# Swapping residues on a nanobody against a YolD-like protein

The target is a YolD-like protein from Bacillaceae.

Target sequence: MKQLFPLHASIMVDSFDDIILDYEFSLVRLKENSIVCTYDQFVLEIQAESLHIKSMSSDRLHLHVQNLQFFNLTRKEKTV

Starting nanobody, numbered sequentially along the chain: QVQLQESGGGLVQAGGSLRLSCVASGRTLSDWIMVWFRQAPGKERKFVAAIQDSDALYAESVKGRFTISRDNAKNTVHLQMNSLKPEDTAVYYCHSEDPGTFEKYWGKGTQVTVSS

This is the structural model for those sequences.
Amino acid sequence: MKQLFPLHASIMVDSFDDIILDYEFSLVRLKENSIVCTYDQFVLEIQAESLHIKSMSSDRLHLHVQNLQFFNLTRKEKTV
Amino acid sequence: QVQLQESGGGLVQAGGSLRLSCVASGRTLSDWIMVWFRQAPGKERKFVAAIQDSDALYAESVKGRFTISRDNAKNTVHLQMNSLKPEDTAVYYCHSEDPGTFEKYWGKGTQVTVSS
């Protein structure tokens, strides 16, 4: 798909069971039912009854969760 | 500096098994998240499995058939692939990222070919 506007970080949450990050991210912590990553200026923590990675590339993460329990977005204080 | 090297690929009949290894050198990666990706011809590189400590996540297409594990004494991550299907044919890549600097590292890949 051709881009008509500058890329920017966004988070899509569809029906509270599909979560999509469309910008550069880094995985920080991994557990069977939770994931922590950095995303732009933020740290994102997600916990659910079950969690799996539907797709992943360097700048896109698609998570599918069942029974989302915790979604926390916290701004980082430290630059680069 | 970290270097990742995959091995264990090859040609196997459908229903068979292979065990891939990814050996890291340069630093001890015991607490790093280690990830397997695969790339079929003409397609994007896709997530297969990831491990940190003893916790693992899998792509739905491989869950129940593949098992990721790590041997910290040998600085090595393994991917046990059972019940292989032709659609598992791909180059398999080992990947990790430094948790302090976020510098990304990729191996050169190992070819897995599953014939019917």

All structures and effects here come from computational prediction, and real binding may differ.

## Round 1: D55Y

With D55Y in the nanobody's CDR2, predicted affinity falls, so the starting design remains the baseline. Asp55 rests against the target's Lys31, while the larger tyrosine also reaches Leu30 and Glu32. However, the pose shifts, and the binder's Leu57 and Phe102 lose touch with target Glu32 and Ser26, respectively. That rearrangement may cost more than the ring adds.

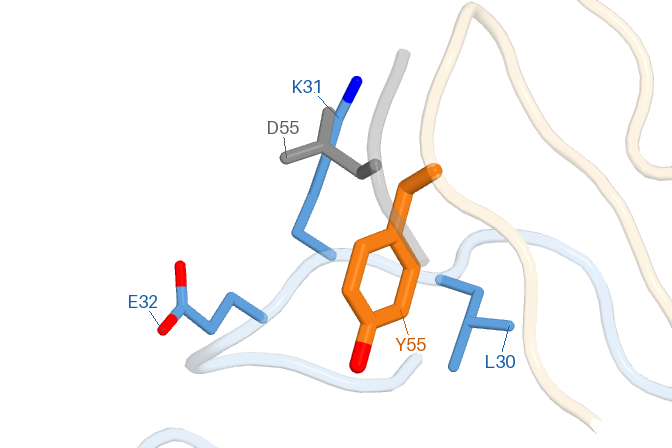
D55Y beside target Leu30, Lys31 and Glu32, with the old side chain gray, the new one orange and target residues blue. Only one of the repeated predictions is pictured each time, with dashes for its possible hydrogen bonds; only those that persist from model to model count as bonds in the text.

## Round 2: T28S, E97F and E103G

Together, T28S in CDR1 and E97F and E103G in CDR3 are predicted to stabilize the complex, and they become the baseline. Binder positions 28 and 103 make no steady target contact before or after. Glu97 hydrogen-bonds to the target's Ser26; phenylalanine gives up that bond and lies against both Ser26 and Leu27.

Nearby, the binder's Pro99 and Phe102 now meet target Val28, and its Lys104 hydrogen-bonds to the backbone of target Phe25. A nonpolar ring plausibly suits this largely hydrophobic strand, though the swaps are not tested separately.

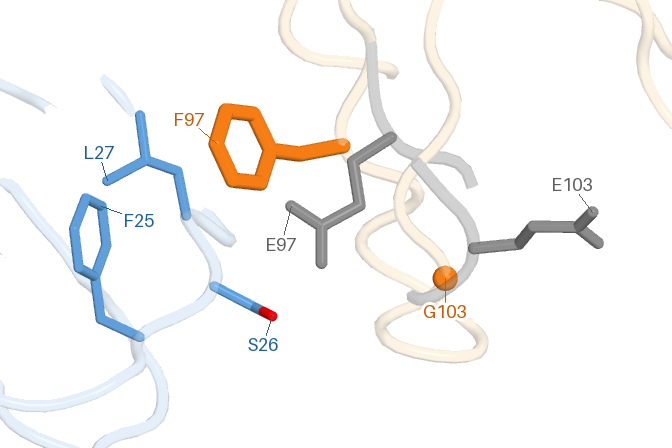
E97F and E103G with target Phe25, Ser26 and Leu27.

## Round 3: S28T, F97W and F102Y

The calculation strongly disfavors S28T, F97W and F102Y, and the baseline stands. Binder position 28 stays clear of the target. In CDR3, Trp97 adds the target's Phe25 to its contacts with Ser26 and Leu27, and Tyr102 adds Ser26 to Val28 and Thr38. Both bigger rings touch more of the target, so the contacts do not explain the loss.

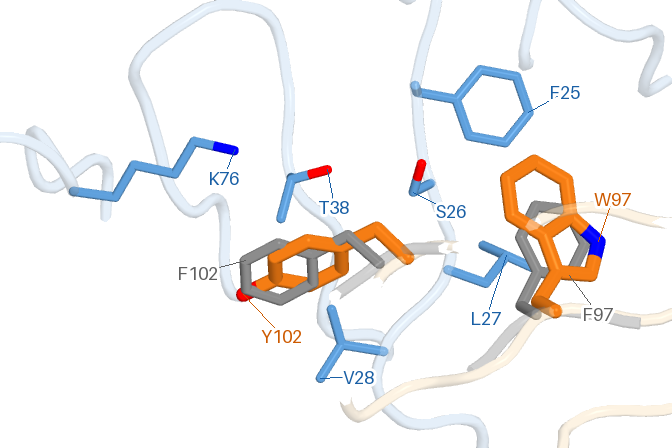
F102Y and F97W with target Phe25, Ser26, Leu27, Val28, Thr38 and Lys76.

## Round 4: L57H

Predicted affinity rises with L57H in CDR2, which is carried forward. Leucine sits against the target's Leu30, Glu32 and Ile53. Histidine keeps these, adds Leu51 and hydrogen-bonds to the backbone of Lys31. The binder's Asp53 and Asp55 also form salt bridges with Lys31, and Asp55 bonds to the backbone of target Glu32.

Histidine probably fits because this spot is where hydrophobic strands meet a polar loop: its flat ring can lie against side chains while a ring nitrogen serves the backbone.

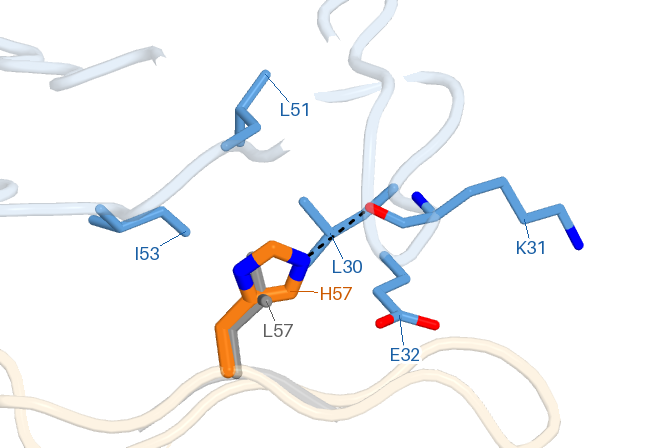
L57H among target Leu30, Lys31, Glu32, Leu51 and Ile53.

## Round 5: P99D

P99D in CDR3 is predicted to destabilize the complex and is dropped. Proline leans on the target's Val28, whereas aspartate finds no steady partner. The binder's Thr101 gains a backbone hydrogen bond to target Ser26, but Phe97 loses target Met56, and Phe102 loses Val28 and Thr38. A charge is likely a poor match for valine, and removing proline may also loosen the loop.

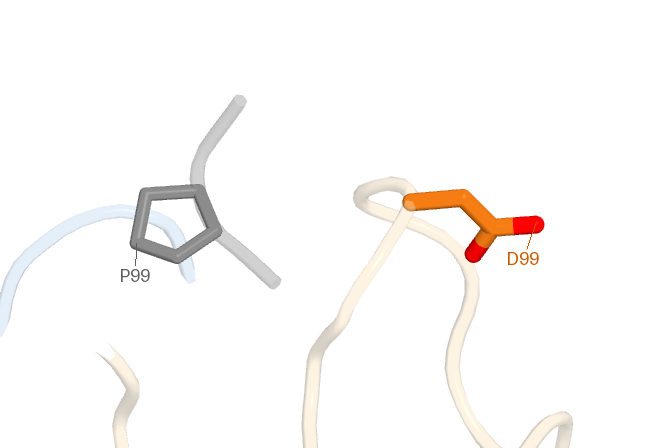
P99D with the old binder laid onto the new pose, and no target residue close enough to draw.

## Round 6: L29V, D55Y and F102G

The combination of L29V, D55Y and F102G is favored by the calculation and becomes the baseline. Binder position 29, in CDR1, has no steady target contact either way. Tyr55 lies along the target's Lys31 and Glu32, giving up aspartate's salt bridge and hydrogen bond but removing a negative charge next to Glu32. The binder's Asp53 loses its salt bridge too.

Gly102 only grazes target Ser26, where phenylalanine had a backbone hydrogen bond and reached Val28 and Thr38. The binder's Lys104 now settles against Ser26. Since D55Y alone was disfavored in round 1, either its effect depends on context or the other swaps outweigh it.

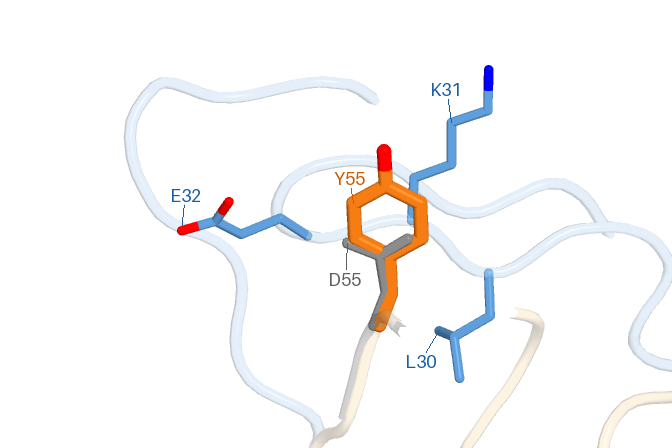
D55Y next to target Leu30, Lys31 and Glu32.

## Round 7: I33F, I51L and Y55F

Predicted affinity falls sharply with I33F, I51L and Y55F, and none is kept. In the baseline, CDR1's Ile33 nestles against the target's Leu27, Val28 and Leu30, the binder's Ile51 brushes Leu30, and Tyr55 covers Lys31 and Glu32. The variant cannot be placed reliably on the target, so there are no new contacts to compare. Crowding by Phe33 is one possible cause.

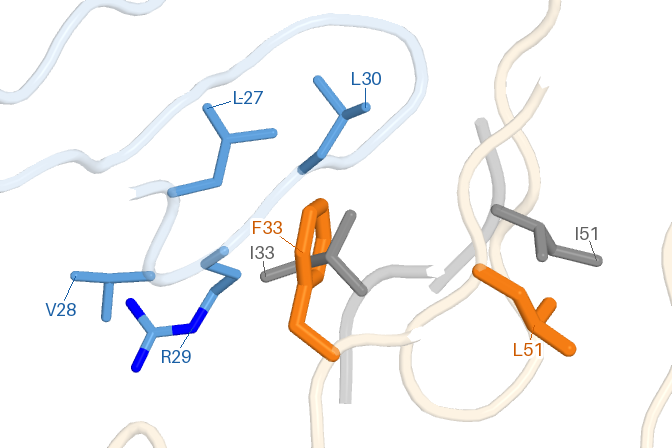
I33F and I51L with target Leu27, Val28, Arg29 and Leu30.

## Round 8: Y55W

Y55W leaves predicted affinity about level, and tyrosine stays. Tryptophan touches the same target residues, Lys31 and Glu32. This CDR2 position seems to have room for a larger ring but no use for it.

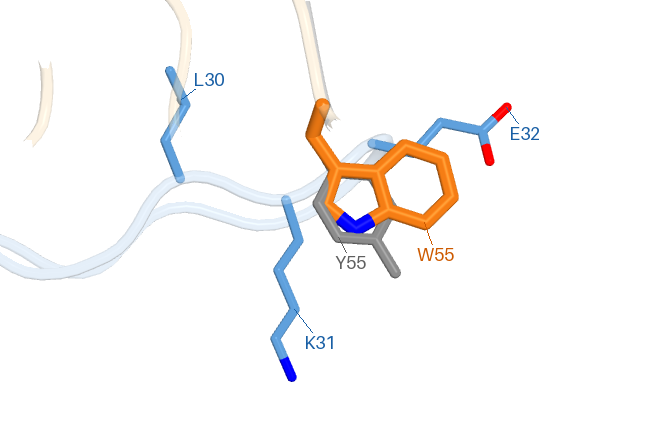
Y55W beside target Leu30, Lys31 and Glu32.

## Round 9: G102L

The calculation is essentially indifferent to G102L, so the baseline keeps glycine. Leucine turns a glancing contact with the target's Ser26 into packing against Ser26 and Thr38. Both are small and polar, and may offer a hydrophobic side chain little reward.

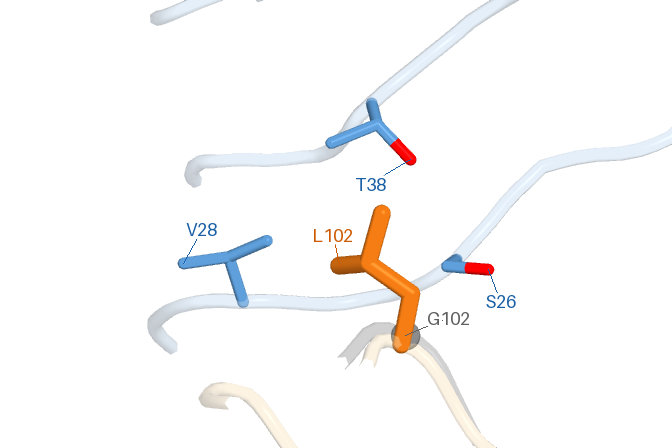
G102L near target Ser26, Val28 and Thr38.

## Round 10: Y55W, F97L and G102F

Combining Y55W, F97L and G102F is predicted to destabilize the complex greatly, and the baseline holds. Trp55 again lies on the target's Lys31 and Glu32, and Phe102 reaches Val28, Thr38 and Val43. But where Phe97 spans target Phe25, Ser26, Leu27 and Met56, leucine meets only Val28. The binder's Lys104 also loses its bond to the Phe25 backbone. Y55W was neutral alone, which points toward the CDR3 swaps.

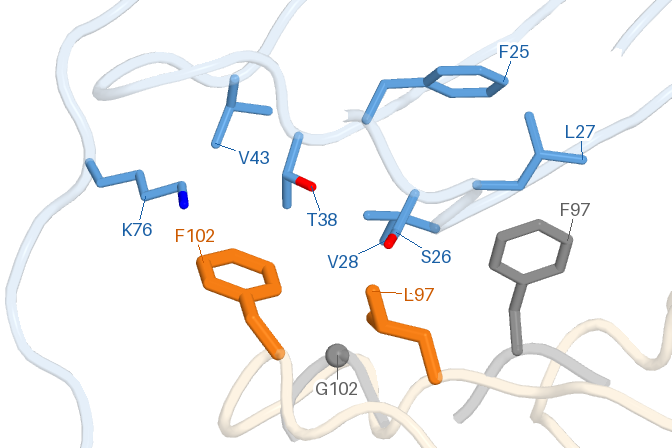
F97L and G102F with target Phe25, Ser26, Leu27, Val28, Thr38, Val43 and Lys76.

## Round 11: Y55D, H57L and F97N

Y55D, H57L and F97N are heavily disfavored by the calculation and are discarded. The binder's Asp55 and Asp53 regain salt bridges with the target's Lys31. Leu57, however, cannot make histidine's hydrogen bond to the Lys31 backbone, and it trades target Leu51 and Ile53 for Glu32. Small, polar Asn97 retains only target Ser26. The restored charge pairs apparently cannot make up for these losses.

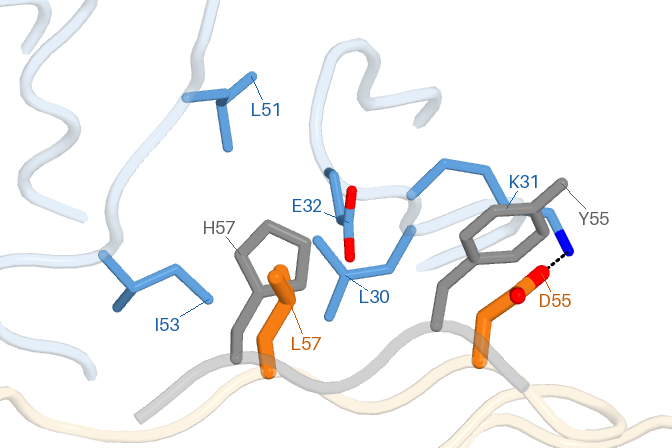
H57L and Y55D with target Leu30, Lys31, Glu32, Leu51 and Ile53.

## Round 12: F97W

With F97W alone, predicted affinity falls steeply, so phenylalanine stays. Tryptophan still touches the target's Ser26, Leu27 and Met56 but misses Phe25, and the binder's Pro99 comes away from target Val28. Being aromatic is evidently not enough; the wider ring may fit poorly and displace CDR3. This swap could also account for round 3, even though tryptophan reached Phe25 there.

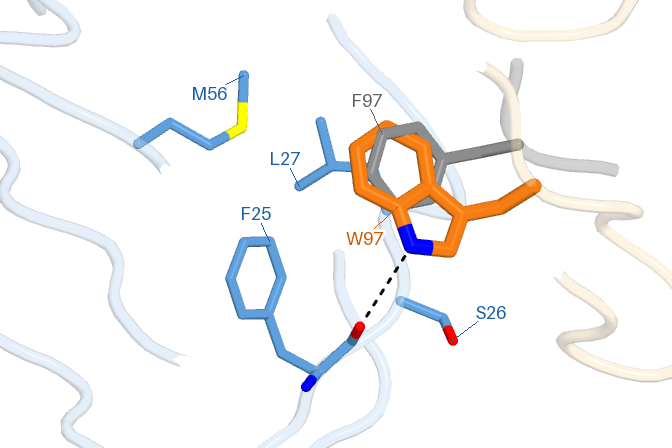
F97W against target Phe25, Ser26, Leu27 and Met56.

## Round 13: H57L, F97E and G102Y

A large destabilization is predicted for H57L, F97E and G102Y, leaving the baseline in place. Leu57 loses the target's Leu51 and the bond to the Lys31 backbone. Glu97 hydrogen-bonds to target Ser26 and Thr38 but leaves Phe25, Leu27 and Met56, while Tyr102 reaches Val28, Thr38, Val43 and Lys76.

The pose shifts, separating framework Phe37 from target Met56 and framework Phe47 from target Ile53. The new CDR3 contacts seem a poor exchange for that hydrophobic packing.

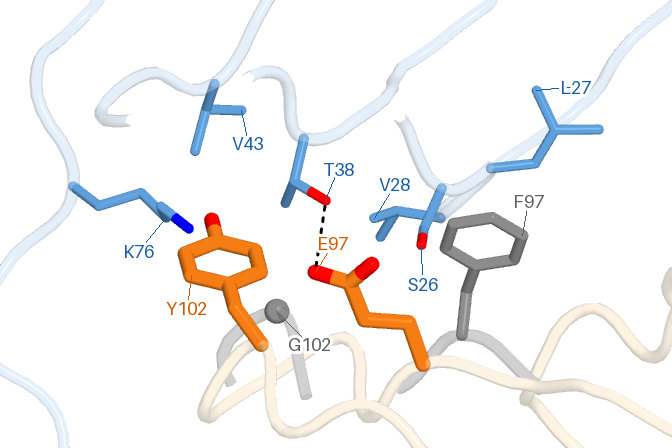
F97E and G102Y, the old binder laid onto the new pose, with target Ser26, Leu27, Val28, Thr38, Val43 and Lys76.

## Round 14: H57F, F97L and P99L

Predicted affinity falls a long way with H57F, F97L and P99L, and they are set aside. Phe57 touches the target's Leu30, Lys31 and Ile53 but loses Leu51 and has no ring nitrogen for the backbone bond. Leu97 keeps only target Leu27, and Leu99 meets Val28 as proline did. All three are hydrophobic, suggesting that shape and hydrogen bonding matter too.

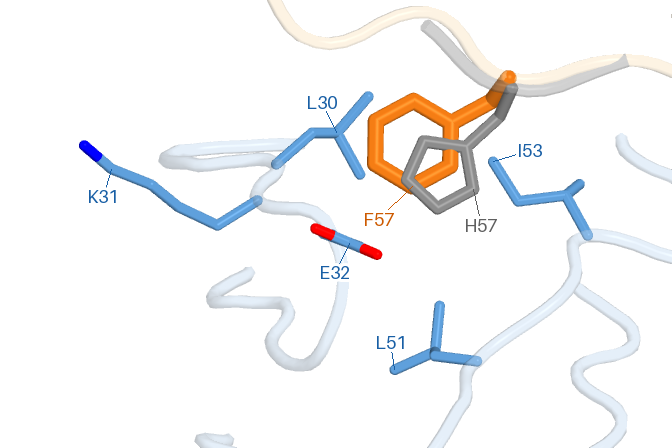
H57F among target Leu30, Lys31, Glu32, Leu51 and Ile53.

## Round 15: F97D, P99I and K104T

The calculation strongly disfavors the CDR3 swaps F97D, P99I and K104T, so nothing carries forward. Ile99 preserves the contact with the target's Val28, but Asp97 hardly reaches Ser26 and loses phenylalanine's other partners. Thr104 gives up both lysine's bond to the target's Phe25 backbone and its contact with Ser26. The shorter side chains probably leave this end of the strand poorly held.

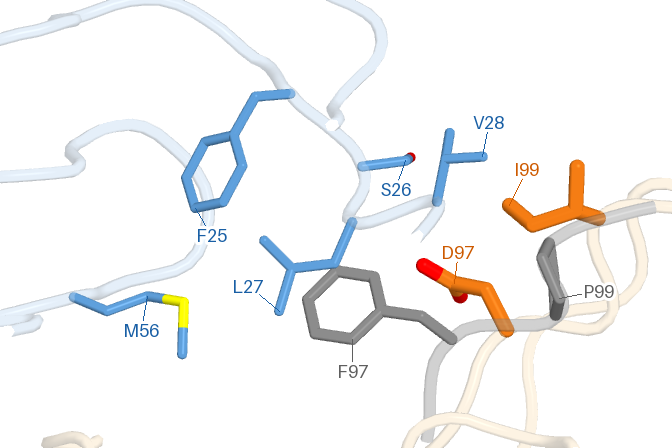
F97D and P99I with target Phe25, Ser26, Leu27, Val28 and Met56.

## Round 16: Y58F

Y58F in CDR2 makes little difference to predicted affinity and is not adopted. Tyrosine skims the target's Ile53, and phenylalanine skims His52 and Ile53. At this fringe of the interface, the hydroxyl appears dispensable.

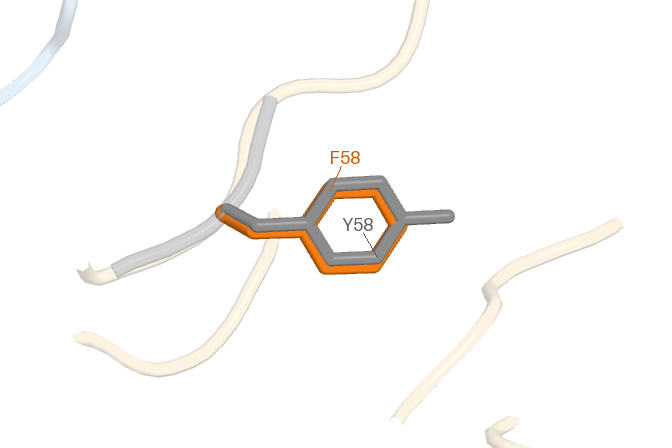
Y58F, with no target residue near enough to be drawn.

## Round 17: F97R

F97R is predicted to destabilize the complex severely, and the baseline is unchanged. Arginine keeps only the target's Ser26, abandoning Phe25, Leu27 and Met56. The binder's Pro99 also loses target Val28, and Lys104 loses Phe25 and Ser26. A flexible, charged side chain likely suits this hydrophobic patch badly, and its neighbors seem to depend on the ring it replaces.

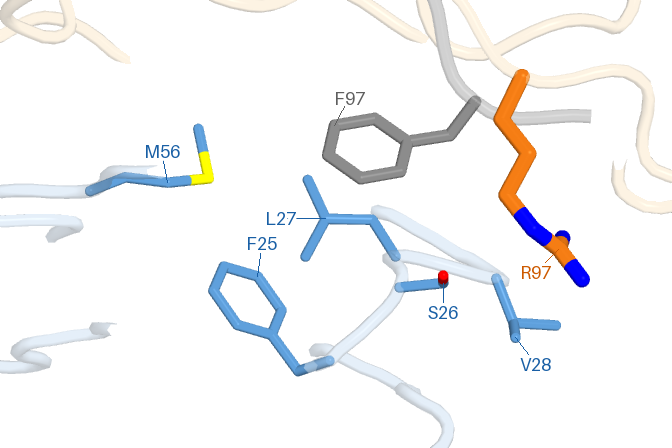
F97R with target Phe25, Ser26, Leu27, Val28 and Met56.

## The final design

The best design is the one from round 6, carrying T28S, L29V, D55Y, L57H, E97F, F102G and E103G. Its predicted affinity is far higher than the starting nanobody's, and its interface is modelled with confidence.

Final sequence: QVQLQESGGGLVQAGGSLRLSCVASGRSVSDWIMVWFRQAPGKERKFVAAIQDSYAHYAESVKGRFTISRDNAKNTVHLQMNSLKPEDTAVYYCHSFDPGTGGKYWGKGTQVTVSS

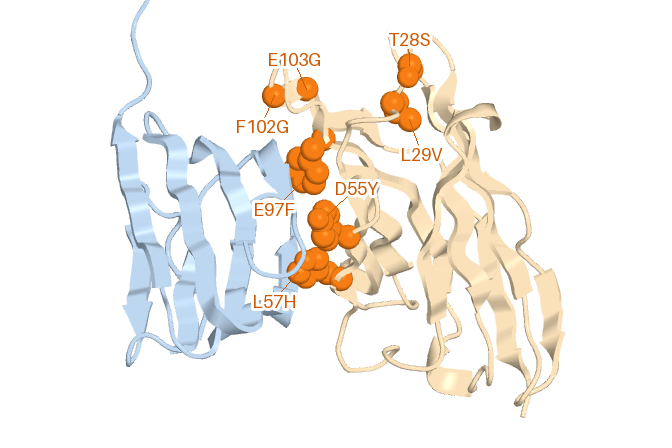
The whole final complex, with the target pale blue, the binder pale orange and side chains that differ from the start as orange spheres.

## What this target wants from a binder

The predictions favor a binder that covers the target's Phe25 to Leu30, along with Leu51, Ile53 and Met56, using well-fitted nonpolar side chains backed by hydrogen bonds to the target's backbone.

On the binder, the clearest preference is phenylalanine at 97, spanning target Phe25, Ser26, Leu27 and Met56. Tryptophan and arginine are each strongly disfavored there, as is every combination that replaces it with leucine, asparagine, aspartate or glutamate. Histidine is favored over leucine at 57, where it both packs and bonds to the target's Lys31 backbone. Position 99 appears to want a nonpolar residue against target Val28, with proline preferred to aspartate.

The modelled interface also rests on the binder's Ile33 against target Leu27, Val28 and Leu30, and on framework Phe37 and Phe47 over target Met56, with Phe47 also on Ile53. The binder's Gln52 bonds to the backbone of target Val28 and Leu30, and its Lys104 to that of Phe25. None of these is tested alone.

There is more freedom at binder positions 55 (tyrosine or tryptophan in the final context), 58 (tyrosine or phenylalanine) and 102 (glycine or leucine). The predictions argue against charge at 97 or 99, against extra bulk at 97, and against trading the central hydrophobic packing for salt bridges or added contacts at the edges.